Side-chain preferences of a minibinder against a Haloarculaceae helix-turn-helix regulator

A tryptophan projects from one helix of the target, a helix-turn-helix transcriptional regulator from Haloarculaceae, amid a surface rich in acidic residues. A 65-residue minibinder is modelled against this site and then mutated. All structures and outcomes described here are computed predictions, and none has been checked by experiment.

Target sequence: MATDTKPEDPSDEAHVTDEHVLVSVLGDHPKTKILATFVGNPEMDFNVTEIADYANLKRDTVYKYLDTLKGWGLIEETRRVGNSQMYALNTENDANEAFAKFEWELLTHLGDKEQAGELDDQNNPLP

Starting binder sequence: HPPSKLEFLQIMFLMRKTYYEYLRIKKEKGLPLTKEERDRVVSMLENAKNLDEMIEISKEILAAQ

In the starting model, the target tryptophan, W104, lies against M12, M15 and Y19 of the binder's first helix and L45 and E46 of its second. Each variant is made from, and compared with, the best binder so far, called the working design.

1. M15I, in the first helix, leaves predicted binding essentially unchanged. Isoleucine rests against target W104 as methionine does, which suggests that either hydrophobic side chain can serve here. The working design keeps M15.

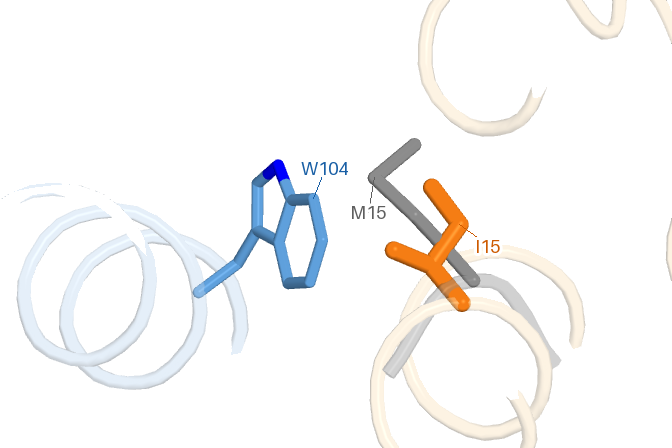
M15I beside target W104, with the old side chain in gray, the new one in orange and the target in blue. Only one of the repeated predictions is pictured each time, with dashes for its possible hydrogen bonds; the text counts only contacts that most of the models share.

2. L9K reduces predicted binding. The first-helix leucine touches target P42 and T91; lysine hydrogen-bonds to the T91 backbone but gives up P42, and binder K5 loses contacts nearby. The new polar bond apparently does not repay the lost packing, and L9 stays.

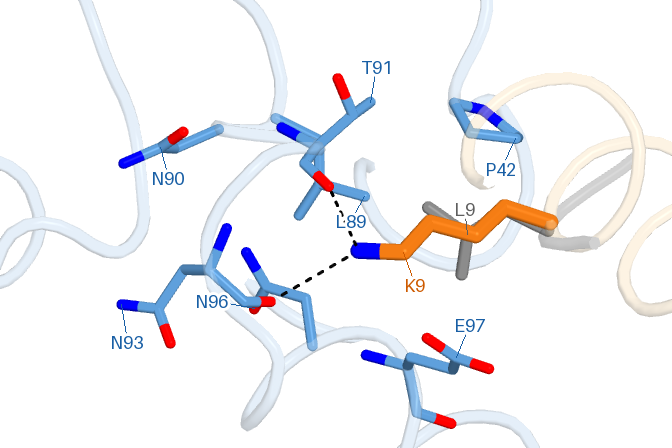
L9K among target P42, L89, T91 and E97.

3. With K5E/K27E, predicted binding is reduced. Binder K5 forms a salt bridge with target D94, whereas glutamate brings a like charge close to E92, D94 and E97. Position 27, further along the first helix, loses only a glancing contact with target P127. Repulsion at position 5 is the likelier cause, although the mutations are not separated.

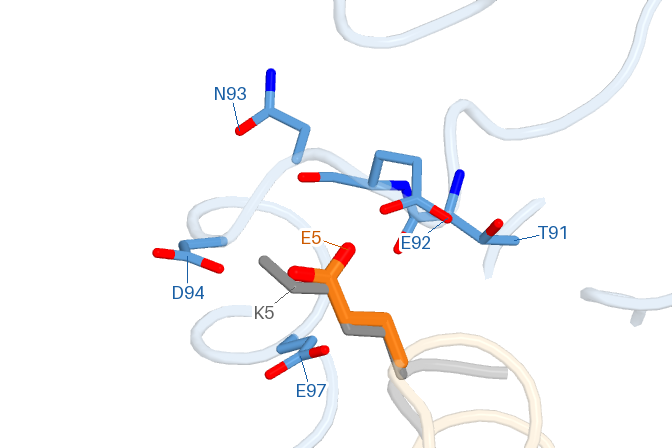
K5E near target E92, D94 and E97.

4. M15L/R24H makes no appreciable difference to predicted binding. Leucine maintains the contact with target W104, and neither residue at first-helix position 24 engages the target steadily. Position 15 again seems tolerant of aliphatic replacements, but neither mutation is retained.

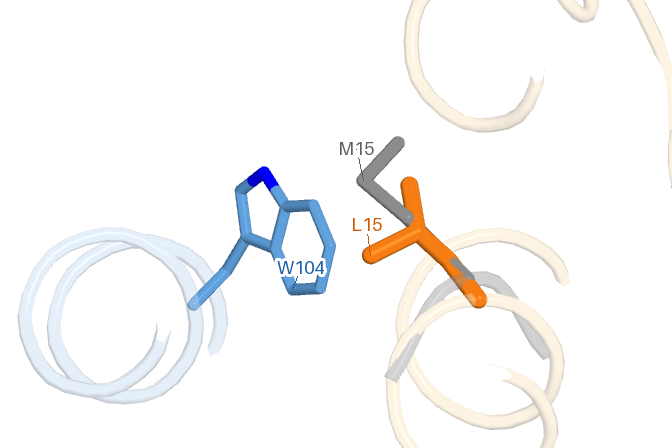
M15L next to target W104.

5. Predicted binding is about the same after R38W, in the second helix. Arginine's salt bridge to target D112 and hydrogen bond to the T108 backbone disappear, while tryptophan lies against G111 and Q115. Those polar bonds appear replaceable by packing; the working design is unaltered.

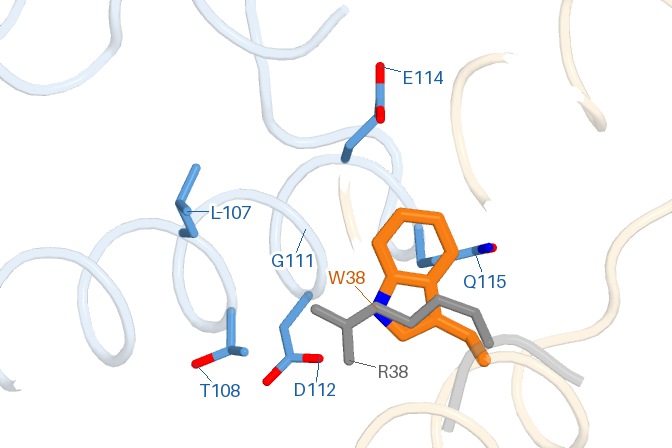
R38W with target T108, G111, D112 and Q115.

6. Y20F greatly improves predicted binding and enters the working design. The first-helix tyrosine hydrogen-bonds to the backbone of target T17 and touches D18, L107 and P127. Phenylalanine, lacking the hydroxyl, retains P127, while binder F8, R24 and R38 gain interactions with target K101, P127 and Q115, respectively. The local losses do not explain the gain; perhaps releasing T17 lets the binder settle better elsewhere.

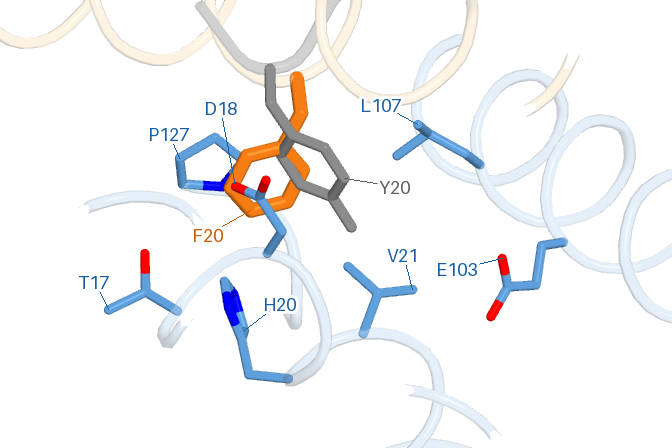
Y20F amid target T17, D18, L107 and P127.

7. L9K, now made alongside F20, sharply reduces predicted binding. Leucine contacts target P42 and T91, but the lysine variant cannot be placed reliably on the target, so its contacts cannot be interpreted. Lysine is thus disfavored here in both backgrounds.

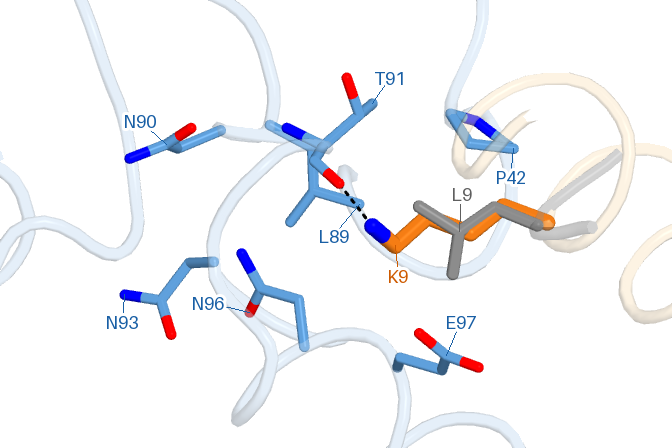
L9K shown with target P42, T91 and N96.

8. M15L/E46F produces a large reduction in predicted binding. Leucine still meets target W104, but phenylalanine in the second helix finds no stable partner, whereas E46 both touches and hydrogen-bonds to W104. Since M15L is tolerated in variant 4, suspicion falls on the loss of an acceptor for the indole NH, although E46F is not examined alone.

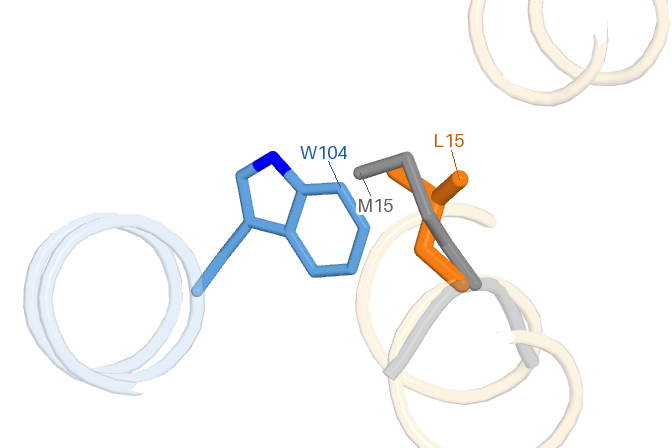
M15L and the target's W104.

9. R16A improves predicted binding and is carried forward. Alanine in the middle of the first helix stays in contact with target E103 but cannot form arginine's salt bridge. Binder Q10 now reaches target P42, and binder F13 shifts from G40 to V39 and F99. Removing a long, flexible side chain may permit a fit worth more than the ion pair.

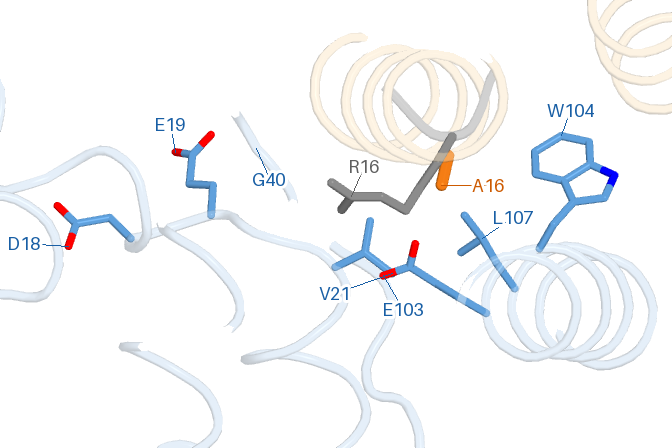
R16A near target E103, W104 and L107.

10. L9F reduces predicted binding. In this background leucine touches only target T91, while phenylalanine also reaches P42, L89, N96, E97 and A100. However, binder K5 loses its contact with target E92 and its salt bridge to D94. The bulky ring may displace that end of the helix, so a broader footprint need not be an advantage.

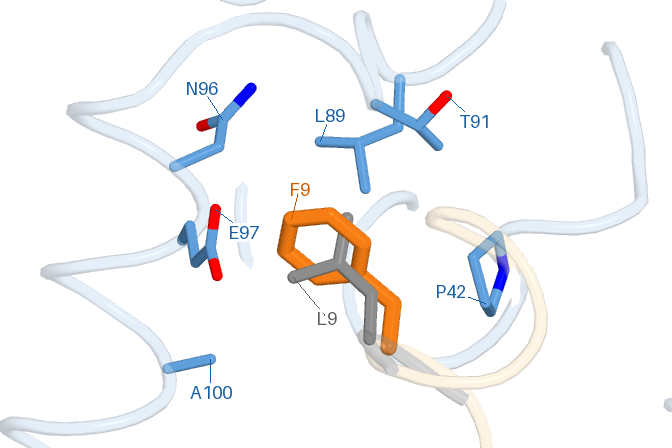
L9F surrounded by target P42, L89, T91, N96, E97 and A100.

11. Predicted binding falls with L6E. Leucine, early in the first helix, lies across target P42 and E43. Glutamate loses the proline and sets its negative charge beside E43, probably exchanging a useful nonpolar contact for repulsion. L6 is kept.

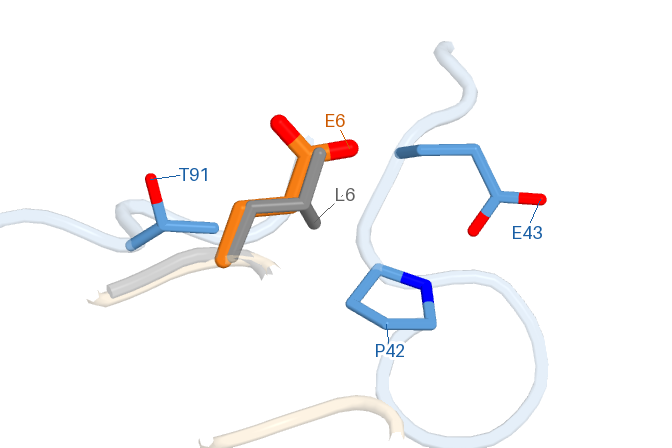
L6E beside target P42 and E43.

12. R38M leaves predicted binding effectively unchanged and is not adopted. Arginine here forms a salt bridge with target E114 and hydrogen bonds to Q115 and the G111 backbone; methionine simply rests on G111 and Q115. As with tryptophan, nonpolar contact seems an adequate substitute.

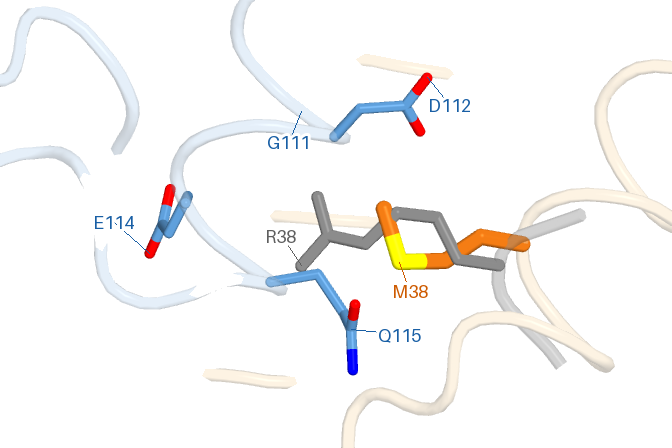
R38M with target G111, E114 and Q115.

13. Q10Y/V42Y strongly reduces predicted binding. Y10 adds target E43 to glutamine's contact with P42, while binder L6 loses both. In the second helix, Y42 touches target T108 as valine does. Y10 may crowd L6 off the loop, but either tyrosine could be responsible.

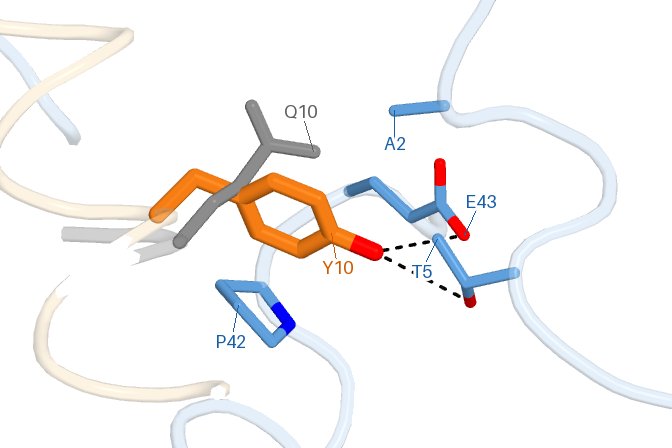
Q10Y next to target P42 and E43.

14. For F8M/Y19A, both in the first helix, predicted binding is reduced. F8 lies along target E97 and K101, whereas methionine only grazes E97. Alanine at 19 keeps target W104 but loses L107, and binder R38 changes polar partners. Lost aromatic surface plausibly explains the result, though the share of each mutation is unknown.

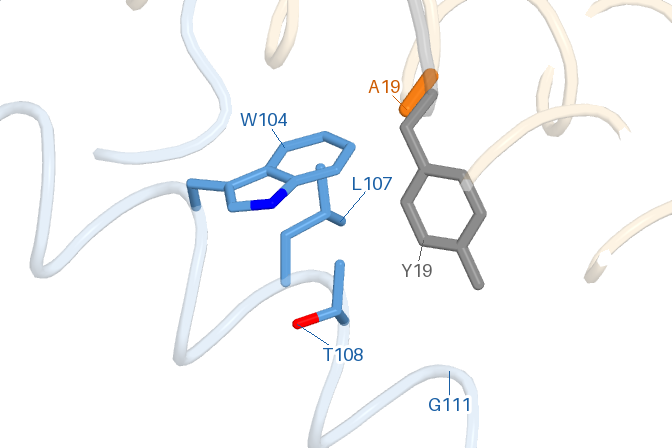
Y19A alongside target W104, L107 and T108.

15. F13A/R38M improves predicted binding, and both mutations join the working design. F13 contacts target V39, F99, A100 and E103; alanine instead sits against G40 and P42, and binder L9 and M12 regain P42 and W104, respectively. M38 again trades polar bonds for contact with target G111 and Q115. Because R38M alone is neutral in the same background, F13A probably supplies the gain, perhaps by letting the first helix approach the loop.

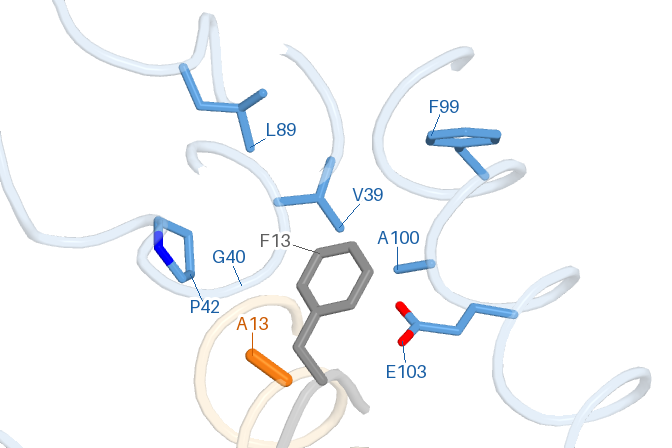
F13A among target V39, G40, P42 and F99.

16. A13P lowers predicted binding. Proline touches target V39 and G40 rather than G40 and P42, and binder K17 loses its contact with G40 and its hydrogen bond to N41. Proline lacks the backbone NH needed within a helix, so local distortion is a reasonable explanation. Alanine remains.

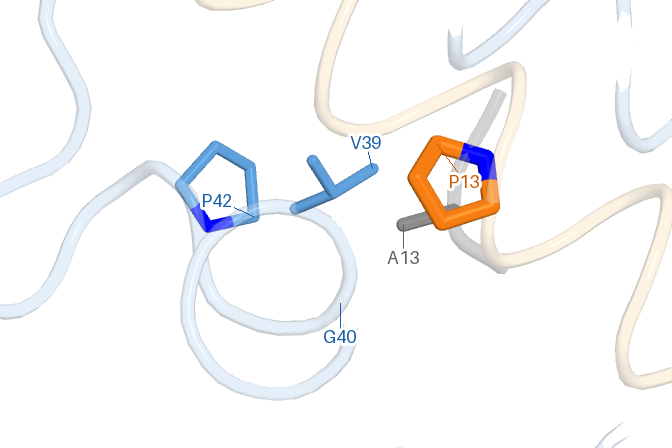
A13P near target V39, G40 and P42.

17. After E21D, predicted binding is much as before. Neither acidic side chain at this first-helix position has a persistent target partner. Binder K17 loses its bonds to target G40 and N41 here too, suggesting that their loss alone does not account for the proline result. E21 is retained.

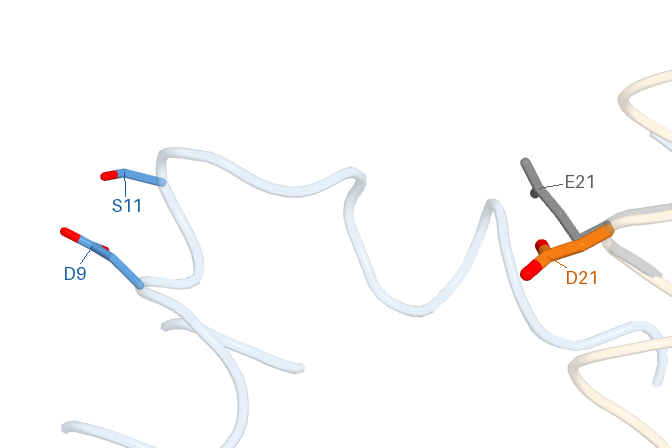
E21D with target D9 and S11.

18. E46R reduces predicted binding. The binder adopts a different pose, in which arginine hydrogen-bonds to target N41 and pairs with E43, replacing glutamate's interaction with W104. Like phenylalanine, arginine cannot accept a hydrogen bond from the indole through its side chain, which supports a role for E46 in orienting the binder.

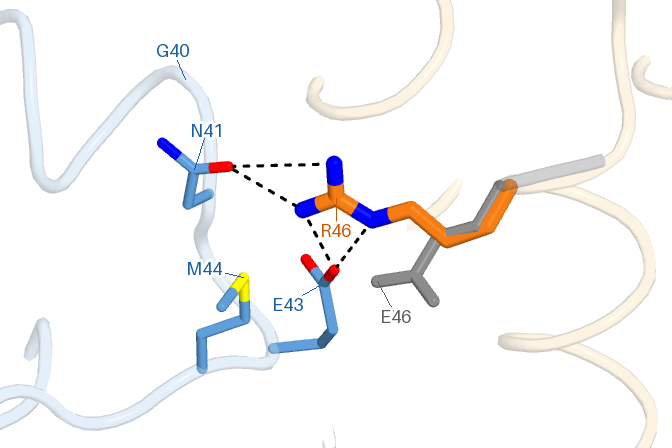
E46R near target N41 and E43, with the old binder laid onto the new pose.

The best design overall is variant 15, which carries F13A/R16A/Y20F/R38M. Its interface is modelled with confidence, and its predicted binding is greatly improved over the start.

Final binder sequence: HPPSKLEFLQIMALMAKTYFEYLRIKKEKGLPLTKEEMDRVVSMLENAKNLDEMIEISKEILAAQ

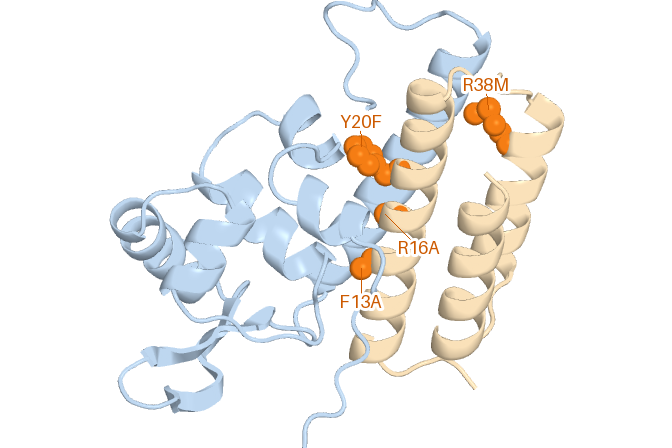
The final complex, with the target in pale blue, the binder in pale orange and side chains that differ from the start as orange spheres.

The predictions favor a binder that surrounds target W104 with the largely nonpolar M12, M15, Y19 and L45 and offers it a hydrogen-bond acceptor at position 46. Early in the first helix, they favor lysine at 5 opposite target D94, leucines at 6 and 9 against the P42 loop, and probably an aromatic residue at 8. Further along, alanine is preferred at 13 and 16, and phenylalanine over tyrosine at 20. Position 15 accepts other aliphatic residues, and position 38 does about equally well with arginine, methionine or tryptophan.

The models disfavor glutamate at binder position 6 and probably 5, lysine or phenylalanine at 9, proline at 13, paired tyrosines at 10 and 42, and loss of the acceptor at 46. On this surface, the fit of the helices appears to matter more than the accumulation of contacts, since every predicted improvement gives up a hydrogen bond or a salt bridge.